Reshaping an antibody against a sigma-70 region 4 protein

The target is a sigma-70 region 4 domain-containing protein from an unclassified Sphingomonas, possibly just one domain of it: MCNKISDTEALERIAAALESMPDWPRAVFVRHRFDDADYSTIAAELRISVKLVERHFATAMLHLHRAVFEDDQP

The starting antibody Fv, numbered sequentially along each chain, is: VH: EVQLVESGGGLVQPGGSLRLSCAASGFTIKYPDMHWVRQAPGKGLEWVASIIALTSSTSYADSVKGRFTISADTSKNTAYLQMNSLRAEDTAVYYCARDGYDENSSTPEDGIHYWGQGTLVTVSS VL: DIQMTQSPSSLSASVGDRVTITCRASQSIGNFLAWYQQKPGKAPKLLIYSATSLQSGVPSRFSGSRSGTDFTLTISSLQPEDFATYYCQQLYGDPYTFGQGTKVEIK

Here is the predicted structure of the unmutated complex.
Amino acid sequence: MCNKISDTEALERIAAALESMPDWPRAVFVRHRFDDADYSTIAAELRISVKLVERHFATAMLHLHRAVFEDDQP
Amino acid sequence: EVQLVESGGGLVQPGGSLRLSCAASGFTIKYPDMHWVRQAPGKGLEWVASIIALTSSTSYADSVKGRFTISADTSKNTAYLQMNSLRAEDTAVYYCARDGYDENSSTPEDGIHYWGQGTLVTVSS
Amino acid sequence: DIQMTQSPSSLSASVGDRVTITCRASQSIGNFLAWYQQKPGKAPKLLIYSATSLQSGVPSRFSGSRSGTDFTLTISSLQPEDFATYYCQQLYGDPYTFGQGTKVEIK
């Protein structure tokens, strides 16, 4: 029993997590991962610090990790 | 309710070491920028170090680089400042503090929003 | 390092006076500036973040403003409880430097 969920189920959980996470983490994640924007570019676009961009991205990653890997199967 | 409680201060000889602890409650230390800020007797505030546990990002004042190490243990919800090679000029009240960021933050946070009461470190022979 | 030059070093004022404290940054720091109040024997308390935003629970007589690299904390009508030392801090880049402080004494 190596895996408990399929790749299709994992993608569905990721999509749901993206929809439900706070706006700033989602915006930063989409720009960085889907559009390959670096942190300084995102910071300039959003008029926030690079440090805050990094925190938003890390927050998004944690939301996604919980959606795929943590105990959400009652 | 956000609370920060420092401990570990005391009297130490030059060249000695101390570890300060900052026990946090009412929030998880994973998300905010956690800071140490010190104030020598009768003097102003001096920023010392910061850590963002979520990103493992650390920063230090030049006056403490190579001697002090900031860390966080998210399982204990506690931040630490390991102070080595202490000097008389390190004598100060050390405050633990955090900014306003949490997992639900939707706005920029440019300030240190919450402060502990401080712990006194005296470096004297 | 970014230097924060705060003025005046001290001032004395009467209850009801308008008080103005300034900080000048040695380079552009955008709005990444905070103002703190510290009373003797107590930890600092955040008054203003992001240069102009009033922290929750802080009286509306406190305000912050920016003109280029010059930042101003204003107390519109000084109260007896406003006796304290005030600090600015830049949060643009490490090391996150403070101004040297302004002691406000109430007659």

Every structure and outcome here comes from computing and comparing predicted interfaces, and none is measured.

True or false: heavy L54M with heavy T55F weakens the starting design's predicted binding. True, it becomes weaker. Heavy L54 originally rests against target A58 and T59, and heavy T55 against target E54. Both CDR-H2 side chains grow longer, but the candidate cannot be placed reliably on the target, so contacts do not explain the loss. The starting design remains the parent, the best design so far, from which each candidate is made.

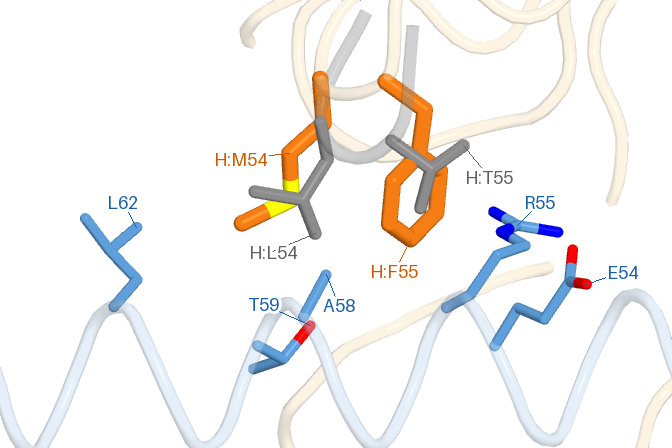
Heavy T55F and L54M, with old side chains in gray, new ones in orange, and target E54, R55, A58, T59 and L62 in blue. Dashes in these pictures mark polar contacts in a single prediction; only those that persist from model to model count as bonds in the text.

Is predicted binding preserved with heavy D33E, T55F and Y101F? No, it is reduced. In the parent, heavy D33 forms a salt bridge with target K51, and heavy Y101 hydrogen-bonds to target H56, T59 and the R55 backbone. The mutations keep the acid's charge and remove the tyrosine's hydroxyl, but without a dependable pose none can be singled out.

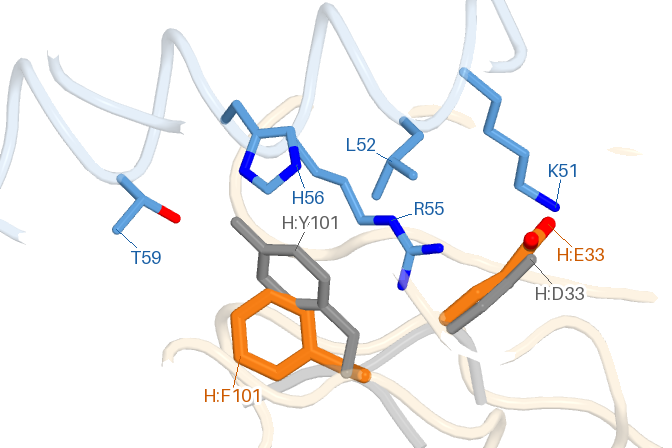
Heavy Y101F and D33E laid onto the parent's pose, near target K51, R55, H56 and T59.

Do heavy P32F, D33E and L54M leave the target bound more firmly than the parent does? Yes, more firmly in the prediction, and this candidate becomes the parent. Heavy P32 only grazes target R55, whereas heavy F32 lies against target L62. The longer acid at heavy 33 pairs with target R55 as well as K51. Heavy M54 keeps target A58 and exchanges T59 for F57 and M61. Better hydrophobic cover and charge pairing may together outweigh the hydrogen bonds lost at heavy Y101 and light Y96.

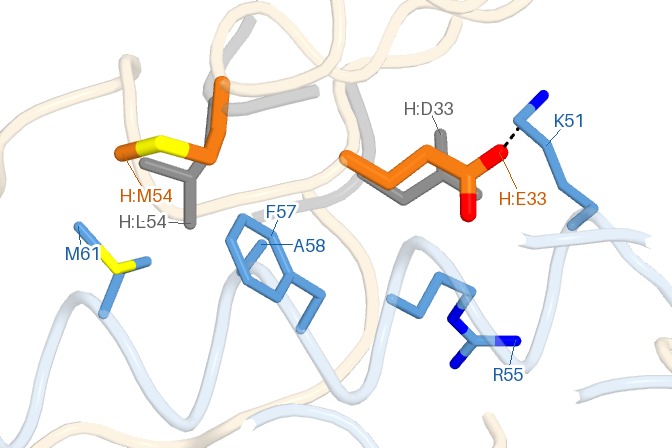
Heavy L54M and D33E near target K51, R55, F57, A58 and M61, with the old binder laid onto the new pose.

True or false: heavy S57F and P108L with light F32W and Y96R make a weaker predicted binder. True, much weaker. Heavy S57 hydrogen-bonds to target E54, which a phenylalanine side chain cannot do, and light Y96R puts a positive charge near target K51. Either could hurt, although the candidate has no trustworthy pose in which to check.

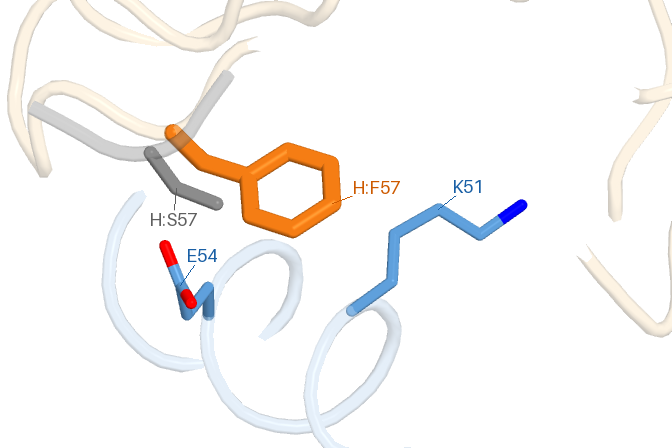
Heavy S57F beside target K51 and E54.

Does modelled binding survive heavy T55F and Y101F? It survives and improves, so both mutations are carried forward. Heavy F55 gives up threonine's hydrogen bond to target E54 but still lies against Y39 and E54, and now reaches F57, a plausible fit of a ring among rings. Heavy 101 moves from target T59 to R55 and H56, and heavy P108 gains a backbone hydrogen bond with target H56. Every mutation from the first two candidates is now in the parent, which suggests that their value depends on the surrounding sequence, perhaps on heavy F32.

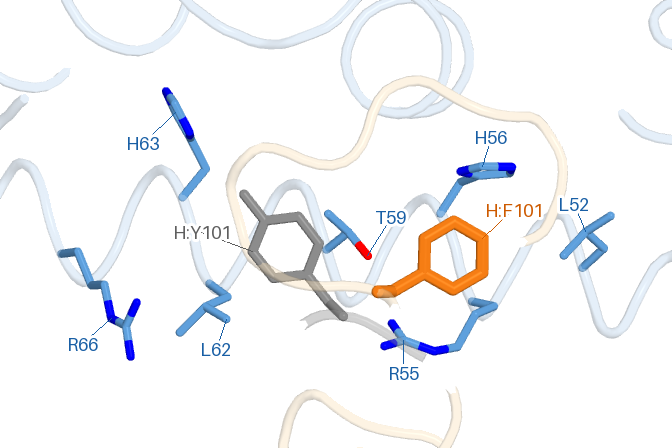
Heavy Y101F with nearby target residues, including R55, H56 and T59.

Is the target held more firmly after heavy I51V, S57L and S105R with light F32M? No, the predicted hold is far looser, and no clear pose emerges. Leucine cannot keep the hydrogen bond from heavy S57 to target E54, and methionine replaces a light-chain ring resting on target I48 and L52. These are possible causes only, since the more peripheral heavy I51 and S105 change too.

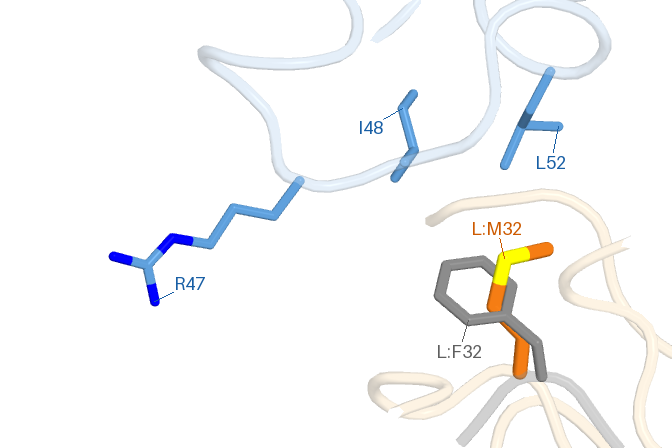
Light F32M beside target R47, I48 and L52.

True or false: heavy F32Y, S50Y and M54Y lower the expected affinity. True, by a wide margin. Heavy F32 and M54 cover nonpolar target L62, A58 and M61, while the small heavy S50 hydrogen-bonds to target K51. Tyrosine adds bulk at each site and may crowd the interface, but the candidate's placement is too uncertain to show this.

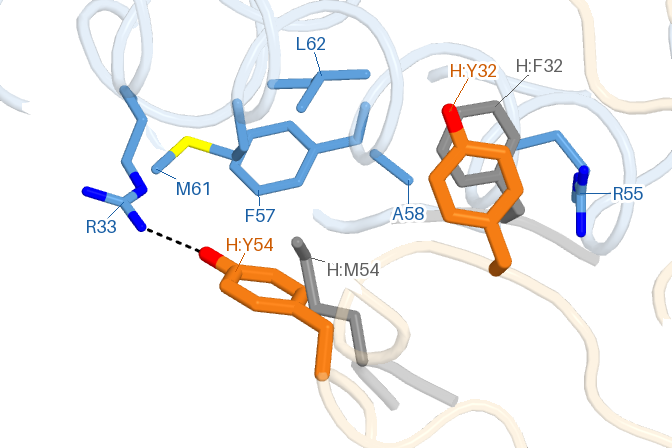
Heavy M54Y and F32Y near target F57, A58, M61 and L62.

Is predicted binding retained with heavy S57H and P108E? No, it falls sharply. Histidine keeps the hydrogen bond to target E54, but heavy E108 finds no lasting partner, where proline sits against target W24 and makes a backbone hydrogen bond with H56. Heavy S50 and I52 also lose hold of target K51. Replacing the compact CDR-H3 proline with an acid looks the likelier cause, though it is not tested alone.

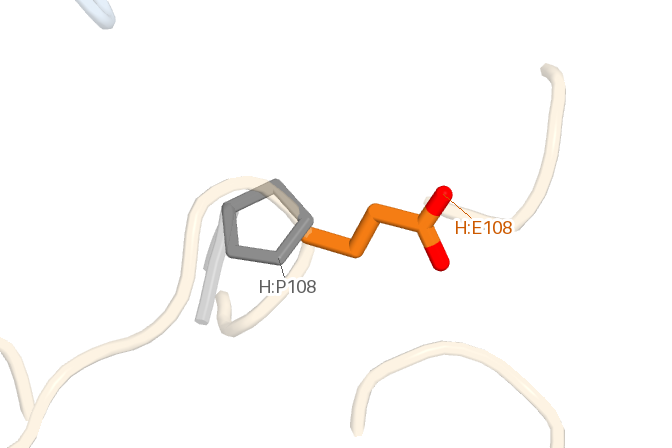
Heavy P108E, with the old binder laid onto the new pose and no target residue close enough to draw.

Would heavy I51G, E103Y, S105Y and S106F tighten the hold on the target? No, computed binding is much weaker. Heavy E103 lies along target L62, H63 and R66 and forms a salt bridge with R66, which tyrosine cannot replace. Glycine may also loosen CDR-H2, and rings may not fit where the serines skim target P22. With no reliable pose, these remain inferences.

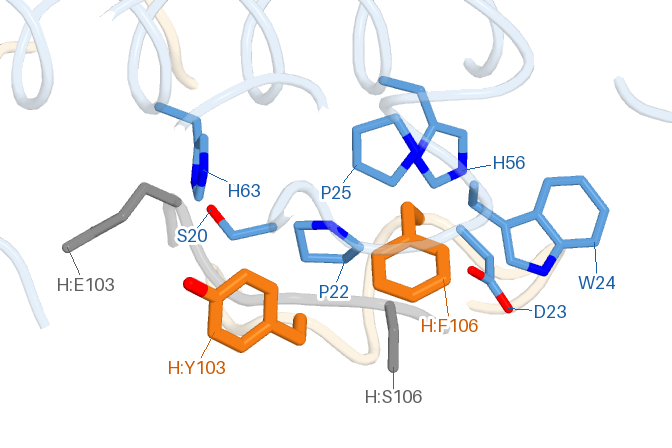
Heavy E103Y and S106F laid onto the parent's pose, near target P22, W24, P25 and H63.

True or false: heavy D99A with heavy S105R weakens modelled binding. True, it does. Alanine removes the salt bridge from heavy D99 to target R55, and the new arginine merely brushes target P22. The pose shifts, and heavy F101 leaves target R55 and H56. Heavy E33 picks up a salt bridge with target R55, apparently too little to compensate.

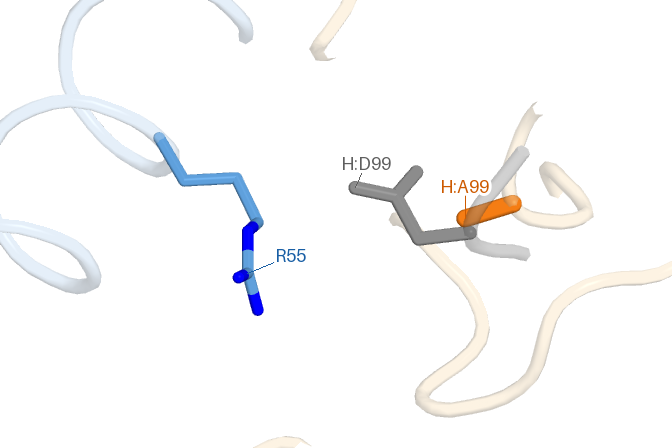
Heavy D99A beside target R55.

Does the candidate with heavy F55V and D102L preserve binding? No, its predicted binding is reduced. Valine touches target F57 and A58 but loses the ring's contacts with Y39 and E54. Heavy L102 settles against target A58 and T59, while heavy S50 and I52 let go of target K51. The new leucine contacts seem not to repay these losses.

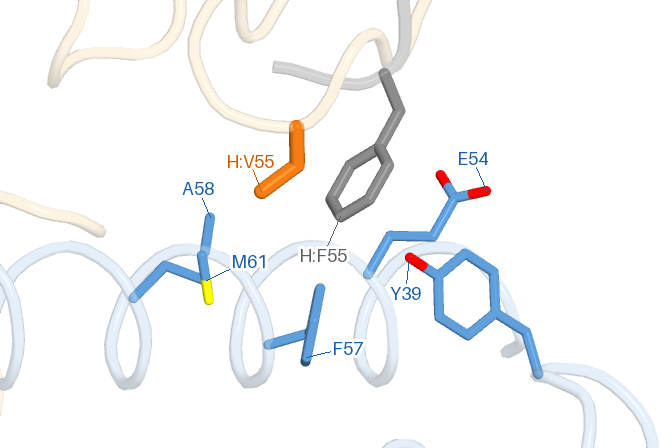
Heavy F55V among target Y39, E54, F57, A58 and M61.

Might heavy F55Y, F101V and P108G bind the target more firmly than the parent? No, far less firmly by prediction. Heavy Y55 gains a hydrogen bond to target Y39 but loses F57. Valine at heavy 101 meets target T59 instead of R55 and H56, and glycine at heavy 108 only skims target W24. Thinner packing across both loops is a reasonable explanation.

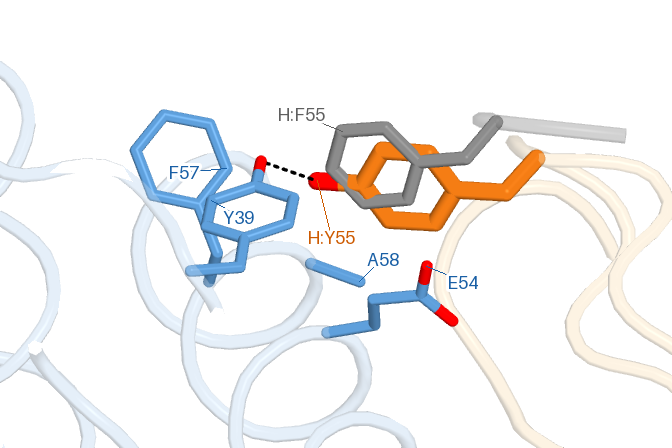
Heavy F55Y beside target Y39, E54, F57 and A58.

True or false: heavy F32Y, F55S and S57L with light Y96V reduce predicted affinity. True, and greatly. Serine removes the heavy-chain ring that spans target Y39, E54 and F57, while leucine at heavy 57 has no polar side-chain group to offer target E54. The candidate cannot be positioned with confidence, so damage to this patch is only a likely contributor.

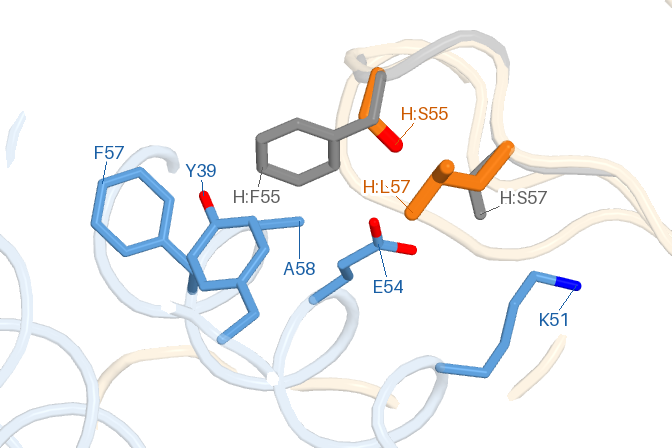
Heavy F55S and S57L laid onto the parent's pose, near target Y39, K51, E54 and F57.

Is computed binding maintained with heavy K30L, S57H and S106P plus light Y92F? It is maintained and improved, making this candidate the parent. Heavy H57 keeps the hydrogen bond to target E54 and adds packing against K51 and E54. Heavy L30 and light F92 have no stable target contact, and heavy P106 only grazes target P22. Histidine offers the most visible gain but cannot take sole credit. Its presence here strengthens the suspicion that heavy P108E drives the loss when those two are paired.

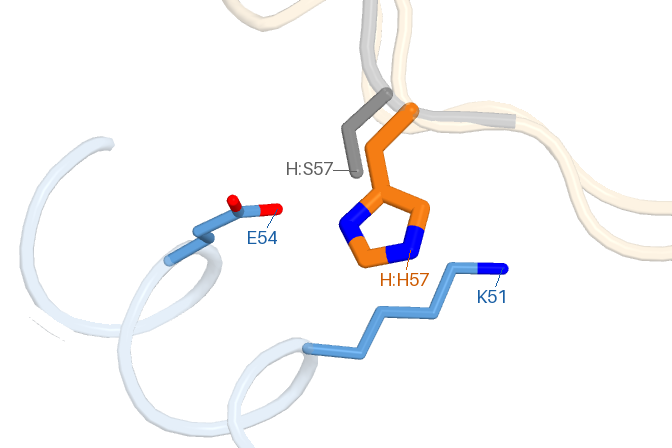
Heavy S57H beside target K51 and E54.

Do heavy D102G and D110Y give a firmer grip than the parent's? No, the predicted grip is about the same, and the parent is kept. Neither aspartate has a steady target partner. Glycine adds a backbone hydrogen bond with target H63, tyrosine brushes target L52 and H56, and heavy Y31 gains a hydrogen bond to target H65. Heavy E103, however, loses its salt bridge with target R66, so gains and losses may cancel.

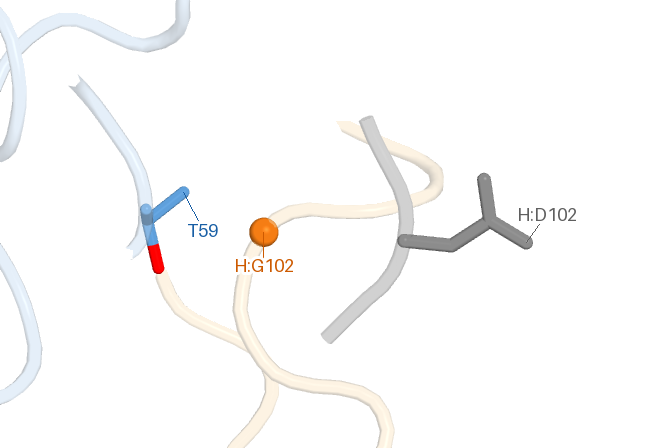
Heavy D102G near target T59, with the old binder laid onto the new pose.

True or false: heavy F27I, Y31P, S50N and F55M yield a weaker binder in the prediction. True, far weaker. Proline makes a backbone hydrogen bond with target R55 but abandons the tyrosine's spread over M61, L62 and H65. Heavy N50 loses the bond to target K51, and heavy M55 meets target E54 and R55 without reaching Y39 or F57. The pose shifts, plausibly because the removed rings help seat the antibody.

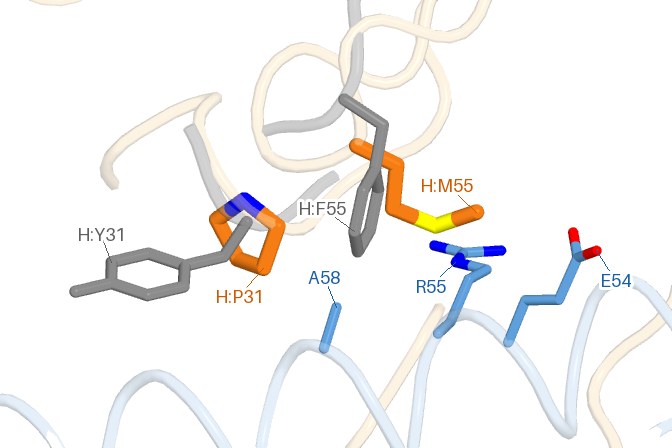
Heavy F55M and Y31P near target E54, R55 and A58, with the old binder laid onto the new pose.

Does expected binding hold up under heavy P106S and P108E with light Y96L? No, it declines. Heavy 106 and light 96 make only glancing contact before and after. Glutamate at heavy 108 again gives up target W24 and finds no steady replacement. Although heavy T107 now leans on that tryptophan, the result fits a preference for proline at heavy 108.

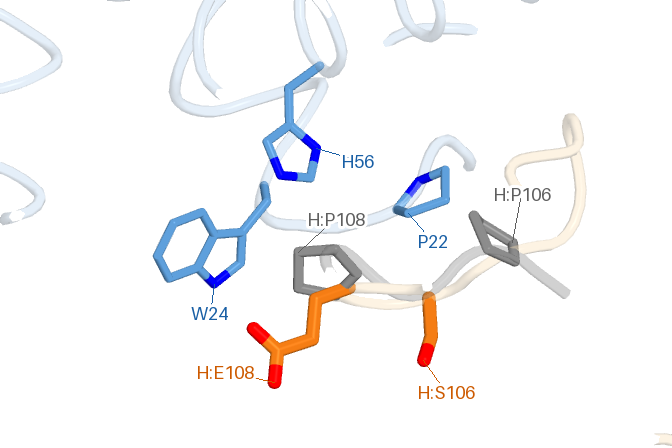
Heavy P108E and P106S near target P22, W24 and H56.

Is the target bound more firmly with heavy F27M, F55Y and S59Y plus light F92I? No, modelled binding is much weaker. Heavy Y55 again gains a hydrogen bond to target Y39 and loses F57. Heavy Y59 trades serine's hydrogen bond to target K51 for packing there and a bond to E54, while the other new residues hardly reach the target. The pose shifts, parting heavy H57 from target K51 and heavy E103 from target R66, which may cost more than the new bonds return.

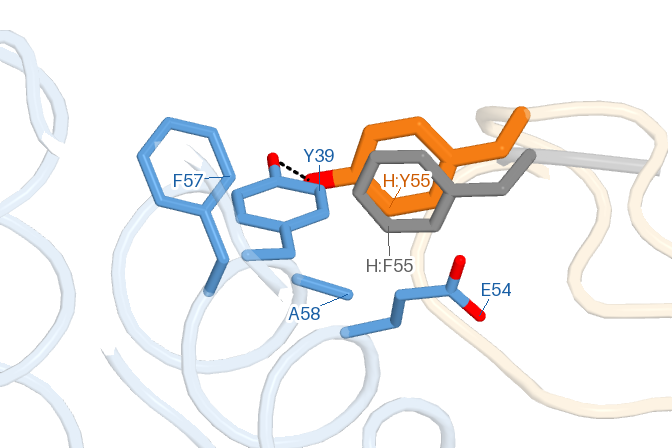
Heavy F55Y with target Y39, E54, F57 and A58.

The best design carries heavy K30L, P32F, D33E, L54M, T55F, S57H, Y101F and S106P with light Y92F. It is predicted to bind far better than the starting design, with moderate confidence in its interface. Its sequence is: VH: EVQLVESGGGLVQPGGSLRLSCAASGFTILYFEMHWVRQAPGKGLEWVASIIAMFSHTSYADSVKGRFTISADTSKNTAYLQMNSLRAEDTAVYYCARDGFDENSPTPEDGIHYWGQGTLVTVSS VL: DIQMTQSPSSLSASVGDRVTITCRASQSIGNFLAWYQQKPGKAPKLLIYSATSLQSGVPSRFSGSRSGTDFTLTISSLQPEDFATYYCQQLFGDPYTFGQGTKVEIK

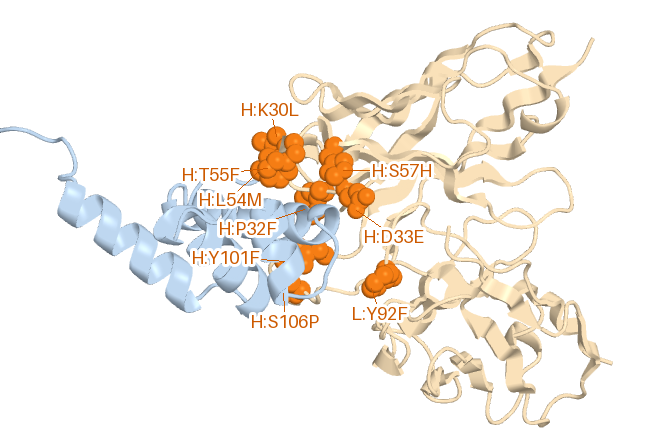
The whole final complex, with the target in pale blue, the binder in pale orange and side chains that differ from the start as orange spheres.

The predictions favor a binder that covers the target's helical surface with aromatic and nonpolar side chains, mostly from the heavy chain. Heavy Y31, F32 and M54 together cover target A58, M61, L62 and H65, and heavy F55 spans target Y39, E54 and F57. Heavy F101 meets target T59, heavy P108 meets target W24, and light F32 meets target L52.

They also favor complementary partners for the target's charges: acids at heavy 33, 99 and 103 for target K51, R55 and R66, respectively. Serines at heavy 50 and 59 hydrogen-bond to target K51, heavy I52 lies along target K51 and R55, and histidine at heavy 57 both packs against and bonds to target E54.

The predictions disfavor candidates that replace heavy F55, even with tyrosine, or that lose heavy Y31, D99 or P108, enlarge heavy S50 or S59, or put a purely hydrophobic side chain at heavy 57. Because every candidate changes several residues, these preferences apply to combinations, and the favored ones add packing while keeping the target's charged residues paired.